# Substitutions in a nanobody designed against acylphosphatase

The target was an acylphosphatase from Actinomycetes: MTGEATSRAERLRAVVHGRVQGVGFRWSVGRELSRLGLRGSAENLADGTVVVTATGPRAGVDGLVAWLCGDATPGEVVRVDVDRGPEAGGPSSGGS

The starting nanobody, numbered sequentially along its chain, was: EVQLVESGGGLVQAGGSLRLSCAASGFTFRIVLMGWYRQAPGKQRVVVASISSDGSTYYPDSVKGRFTISRDNAKNTVYLQMNSLKPEDTAVYYCAKLGQRGNIYEPHWGQGTQVTVSS

Modelled complex:
Amino acid sequence: MTGEATSRAERLRAVVHGRVQGVGFRWSVGRELSRLGLRGSAENLADGTVVVTATGPRAGVDGLVAWLCGDATPGEVVRVDVDRGPEAGGPSSGGS
Amino acid sequence: EVQLVESGGGLVQAGGSLRLSCAASGFTFRIVLMGWYRQAPGKQRVVVASISSDGSTYYPDSVKGRFTISRDNAKNTVYLQMNSLKPEDTAVYYCAKLGQRGNIYEPHWGQGTQVTVSS
Repeated sequence: MTGEATSRAERLRAVVHGRVQGVGFRWSVGRELSRLGLRGSAENLADGTVVVTATGPRAGVDGLVAWLCGDATPGEVVRVDVDRGPEAGGPSSGGS
Repeated sequence: EVQLVESGGGLVQAGGSLRLSCAASGFTFRIVLMGWYRQAPGKQRVVVASISSDGSTYYPDSVKGRFTISRDNAKNTVYLQMNSLKPEDTAVYYCAKLGQRGNIYEPHWGQGTQVTVSS
């Protein structure tokens, strides 16, 4: 455990599965990103999922994952596919 | 097999304190994001605290300053210290493993422990 690691920016791409489109989910994600001090967005995908992208402090990214995994989101989240890592100028998809 | 066993709930007067414990097994505890959630009757289960492998914590505003999550990696246990309890905190509290399976986060839940705060 270290407080210094929490100041580094992280990036996250989360694909959220479940009943998450047409229920106010993207608006709620935008609000939660702001509360967590994260930059990012949410976008509906054609397969019925929502992709959430975010950057900011690791503690904020951890909070976003915890929020997405609970039931406080509108609709019903069944699974979250997460790709996350340091925001260090490397490939945006390479964190897996 | 993942197992999460919560304990420490009960009936407490408003303004009081409780400490919840969650004994974890069946996974590599020290590298996993852990959380406490609560669900009041007829309501959604919502996060009240999370703690990362490096000890970083998150709290929603509704409990910030009153609740403290901690972990003991030697005992595979996560704790929730709840102070200044209010009737609104009445809920079943769940421990959660927010781990990965490859790139997939599928939360695992304990059975829950009831916290009832009376005025």

All structures and effects on binding were computed rather than measured.

Trial 1. S56T replaced a CDR2 serine that had no stable contact with the target. It was predicted to strengthen binding, and this design became the template for further substitutions. Thr56 packed against target Arg58 and Ala59, probably because its extra methyl group reached the helix surface.

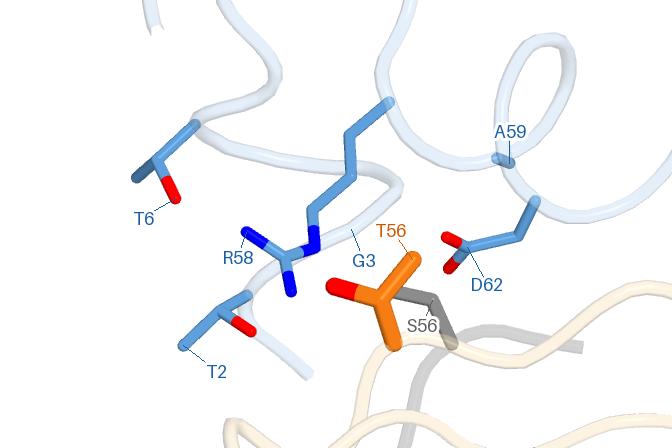
S56T near target Arg58, Ala59 and Asp62, with the old side chain gray, the new one orange and target residues blue. Each close-up shows one of several predicted models, with close polar atoms joined by dashes; the text follows the consensus of the predictions, so the two can differ.

Trial 2. L98I and E106R changed CDR3, where Leu98 touched target Ala66 and Cys69, and Glu106 lay against target Arg79. The pair ranked better and joined the template. Both residues kept their partners, although Arg106 brought two positive charges together. Isoleucine may have fitted better, but this trial could not apportion the gain.

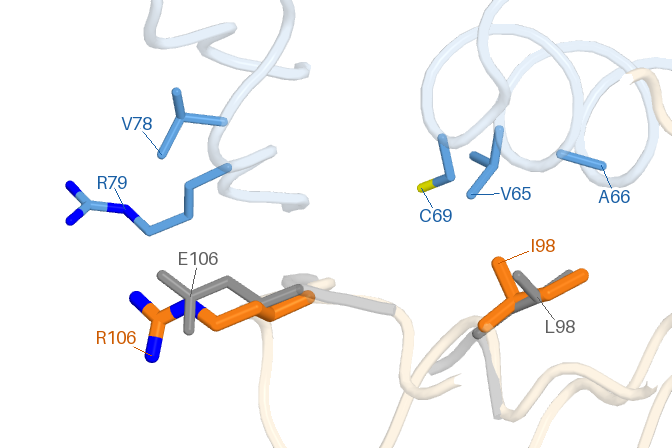
L98I and E106R with target Ala66, Cys69 and Arg79.

Trial 3. S52L, Y58N and N103S came together. In CDR2, Ser52 grazed target Arg58 and Asp62, and Tyr58 covered target Leu36 and Gly63. In CDR3, Asn103 shared a backbone hydrogen bond with target Val82. The combination was predicted to be strongly deleterious. The nanobody could not be placed reliably, leaving no contacts to interpret.

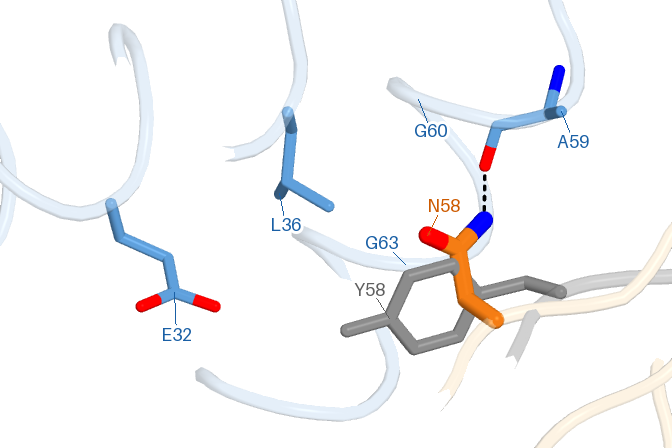
Y58N near target Leu36, Ala59 and Gly63.

Trial 4. Y58N and N103S recurred with D54S, at a CDR2 aspartate salt-bridged to target Arg58. The design ranked far worse. Ser54 hardly reached that arginine, Asn58 hydrogen-bonded to the backbone of target Ala59, and Ser103 bonded to target Asp81. Binder Gly102 and Ile104 now paired with the target strand, suggesting that CDR3 had slipped by one residue. Any of these changes could have contributed.

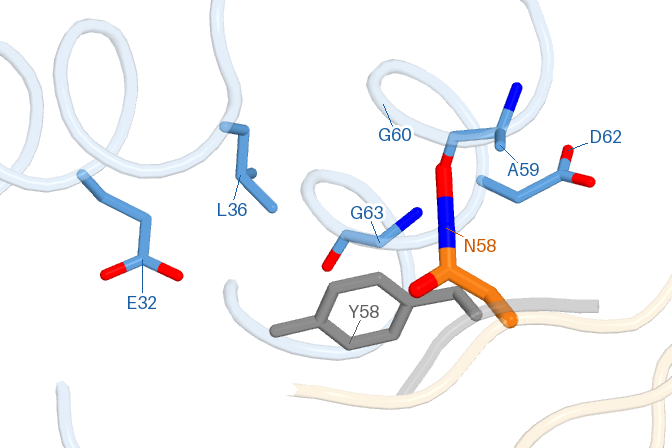
Y58N among target Leu36, Ala59, Asp62 and Gly63.

Trial 5. T56N exchanged the threonine resting on target Arg58 and Ala59. It was expected to hurt considerably. Asn56 retained only the arginine contact, so a polar amide was probably a poor partner for the alanine's methyl group.

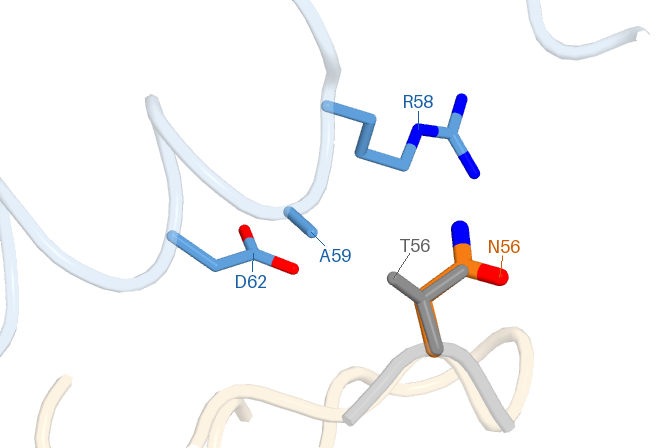
T56N beside target Arg58, Ala59 and Asp62.

Trial 6. I98L restored the original leucine where isoleucine touched target Ala66 and Cys69. The reversion was predicted to destabilize the complex markedly, which supported a role for Ile98 in trial 2. Leucine kept both partners and contacts even appeared elsewhere, so the contacts did not explain the loss. Isoleucine branches closer to the backbone and may have held the loop in a more suitable shape.

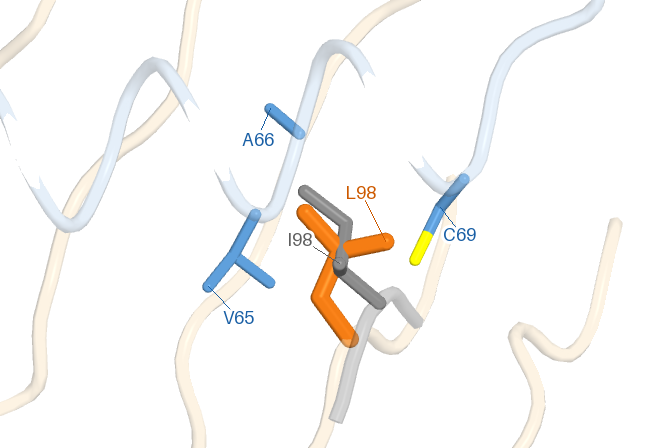
I98L with target Val65, Ala66 and Cys69.

Trial 7. L33K and R106K put lysines at a CDR1 leucine touching target Asp62 and at the arginine beside target Arg79. The pair ranked far worse, and no dependable model of the complex emerged. Lysine might seem a natural partner for aspartate, but partly burying its charge may have been costly. Neither substitution was tested alone.

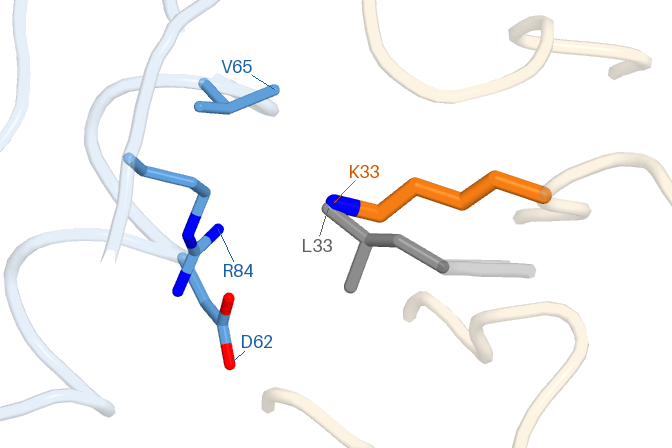
L33K near target Asp62, Val65 and Arg84.

Trial 8. V32A in CDR1 and R101G in CDR3 shortened residues without stable target contacts, while I104T altered one lying against target Arg79. Together they were predicted to strengthen binding greatly, and all three entered the template. Thr104 kept its packing and added a hydrogen bond to target Asp81, Gly101 brushed target Val82 and Arg84, and Ala32 still made no lasting contact. A hydroxyl plausibly suited this charged face of the strand, though no substitution could be credited individually.

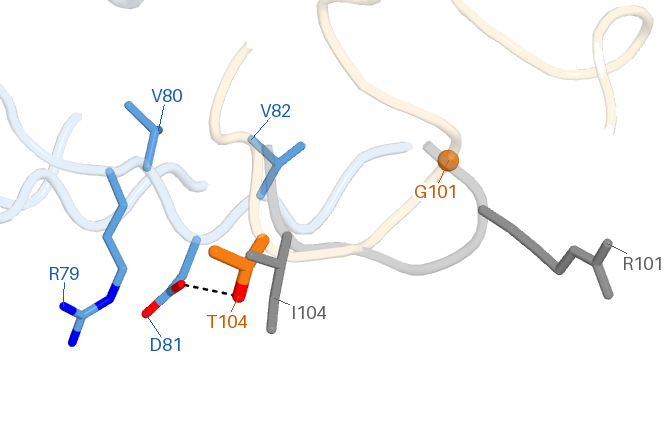
I104T and R101G along target Arg79, Val80, Asp81 and Val82.

Trial 9. T56E introduced an acid where threonine met target Arg58 and Ala59. It was predicted to weaken binding. Glu56 hydrogen-bonded to target Ser7 and still touched the arginine, but formed no salt bridge. It also left the alanine, as asparagine had, which probably accounted for some of the loss.

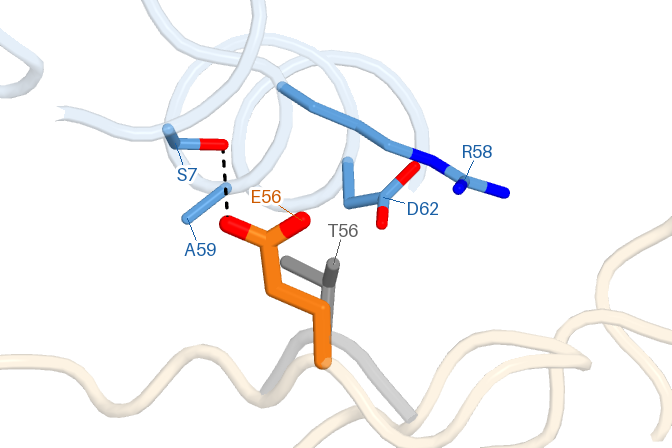
T56E with target Ser7, Arg58 and Ala59.

Trial 10. Y58T and P107L replaced the tyrosine over target Leu36 and Gly63 and the CDR3 proline against target Cys69. A large destabilization was predicted. Leu107 still reached the cysteine, but Thr58 lost target Leu36, and binder Tyr37, Asp54 and Thr56 each lost packing on the helix. The missing ring was a plausible cause, although removing proline could also have loosened CDR3.

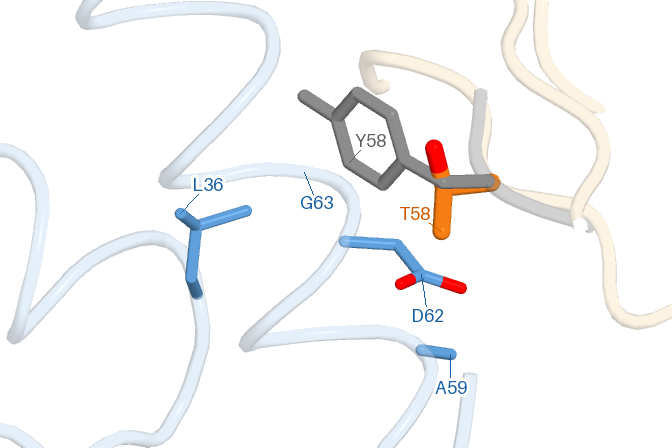
Y58T near target Leu36 and Gly63.

Trial 11. Y58N, now alone, changed the same tyrosine spanning target Leu36 and Gly63. It ranked far worse than the template. Asn58 touched only the glycine, suggesting that the large ring was needed to reach the hydrophobic leucine. This substitution could therefore explain much of trials 3 and 4.

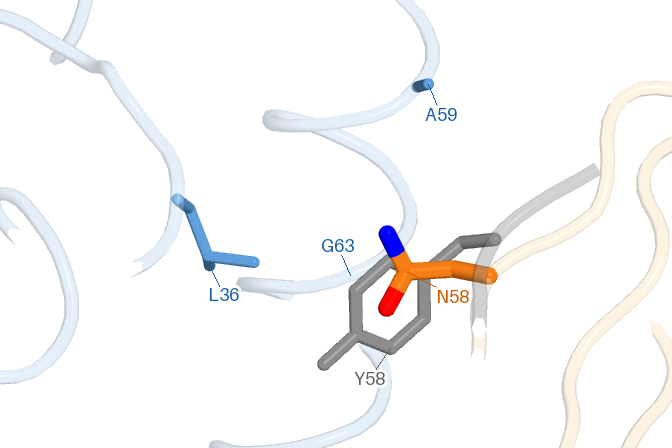
Y58N beside target Leu36, Ala59 and Gly63.

Trial 12. R106N removed the positive charge lying against target Arg79. It was predicted to be neutral, and the template kept Arg106. Asn106 only skimmed target Val78 and Arg79. Either relief of repulsion offset the lost packing, or this side chain contributed little.

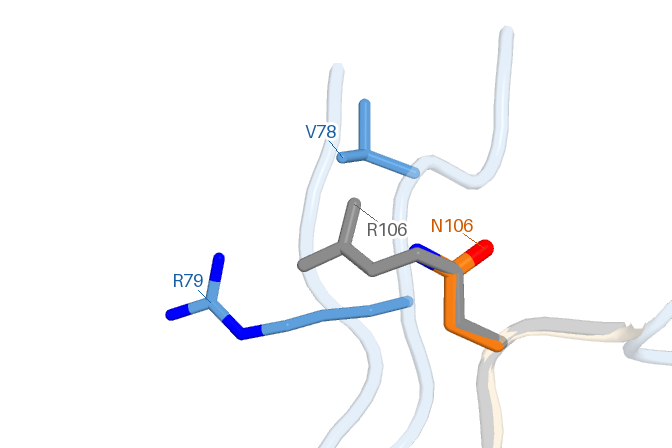
R106N with target Val78 and Arg79.

Trial 13. T104W and R106E changed two neighbors of target Arg79, of which Thr104 also hydrogen-bonded to target Asp81. The pair was expected to hurt substantially. Trp104 lay against both target residues without that bond, and Glu106 touched the arginine without a salt bridge. Because position 106 had tolerated asparagine, tryptophan's bulk or the lost hydroxyl seemed the likelier cause, though neither was isolated.

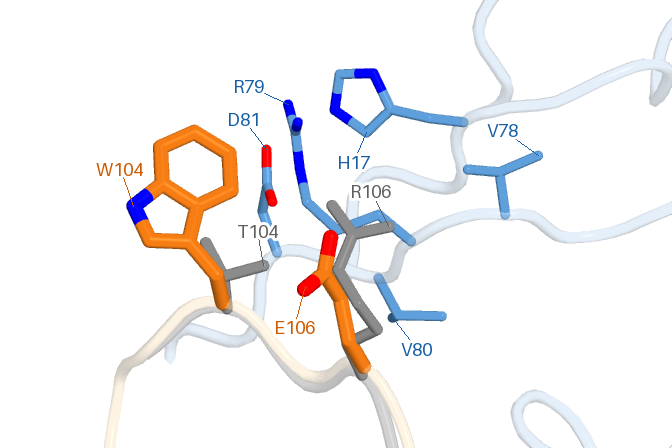
T104W and R106E near target Arg79 and Asp81.

Trial 14. S52I enlarged the serine grazing target Arg58 and Asp62, and T56V replaced the threonine on target Arg58 and Ala59. Binding was predicted to weaken sharply. Ile52 gained no firm contact, Val56 held only the alanine, and binder Tyr37 and Asp54 lost packing. Since valine and threonine are similar in size, crowding at position 52 may have shifted the nanobody.

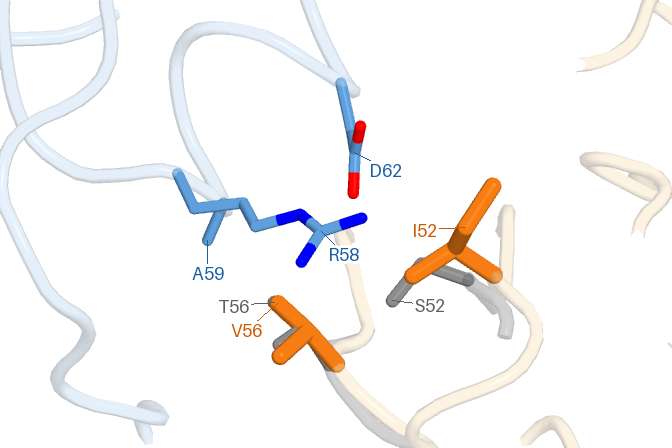
T56V and S52I with target Arg58, Ala59 and Asp62.

Trial 15. T56I placed a larger, nonpolar side chain where threonine contacted target Arg58 and Ala59. It ranked about the same, so Thr56 stayed. Ile56 preserved both contacts, while binder Asp54 lost its packing on the arginine without evident cost. Touching both target residues apparently mattered more at position 56 than having a hydroxyl.

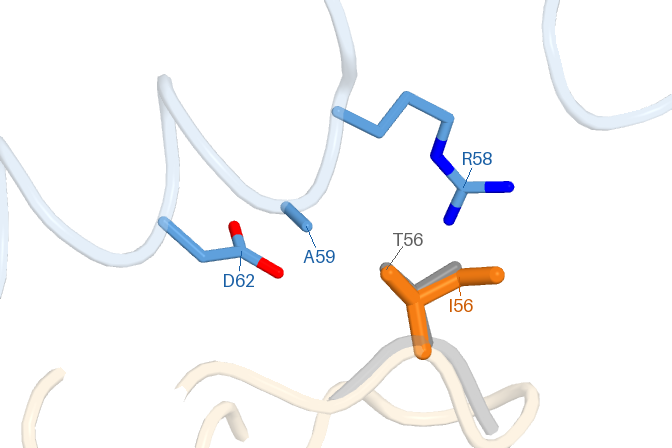
T56I beside target Arg58, Ala59 and Asp62.

Trial 16. S52W, I98L and G101I were combined. Ser52 had lightly touched target Arg58 and Asp62, Ile98 sat on target Ala66 and Cys69, and Gly101 brushed target Val82 and Arg84. The set was predicted to be highly deleterious. Trp52 hydrogen-bonded to target Asp62 and packed against it and Arg84, but Leu98 scarcely reached the cysteine and Ile101 found no stable partner. Binder Leu33, Asp54 and Thr56 also lost contacts. Tryptophan may have displaced its neighbors, although I98L had already ranked far worse alone.

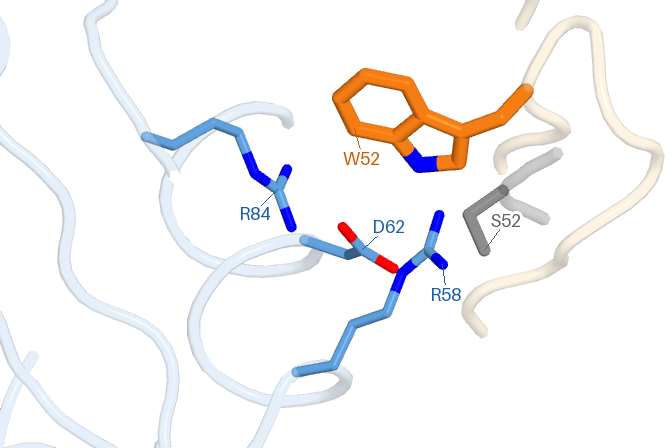
S52W among target Arg58, Asp62 and Arg84.

The best design came from trial 8 and carried V32A, S56T, L98I, R101G, I104T and E106R. It ranked far better than the starting nanobody and had a confidently predicted interface.

Its sequence was: EVQLVESGGGLVQAGGSLRLSCAASGFTFRIALMGWYRQAPGKQRVVVASISSDGTTYYPDSVKGRFTISRDNAKNTVYLQMNSLKPEDTAVYYCAKIGQGGNTYRPHWGQGTQVTVSS

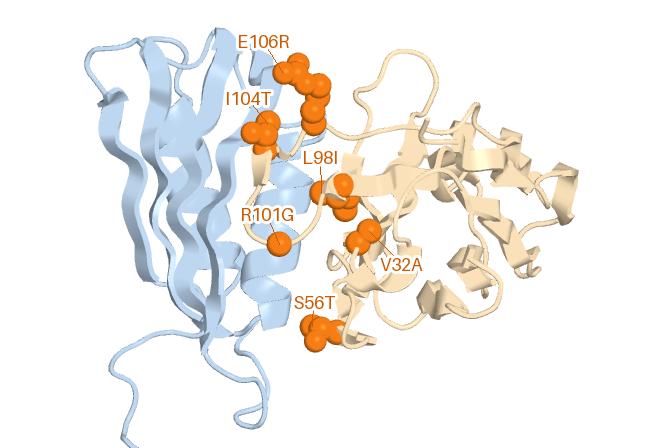
The final complex, with the target pale blue, the binder pale orange and side chains differing from the start as orange spheres.

The predictions favored a binder that covered the target helix around Arg58 to Cys69 and paired with the adjacent strand. The clearest preferences were for a large aromatic tyrosine at binder position 58 to reach target Leu36, isoleucine at 98 against target Ala66 and Cys69, and threonine or isoleucine at 56 to span target Arg58 and Ala59. Combined substitutions gave weaker support to a small residue at 52, leucine at 33, aspartate at 54 and a hydrogen-bonding threonine at 104.

Other modelled anchors were never varied. Framework Tyr37, Gln44, Arg45 and Val47 held target Ala66, Gly70 and Asp71, while CDR3 Tyr105 packed between helix and strand and bonded to the backbone of target Val80. The predictions disfavored shrinking binder Tyr58, leucine at 98, asparagine or glutamate at 56 and, less certainly, added bulk at 52 or 104. Overall, they favored a close fit of shape over simply placing opposite charges near each other.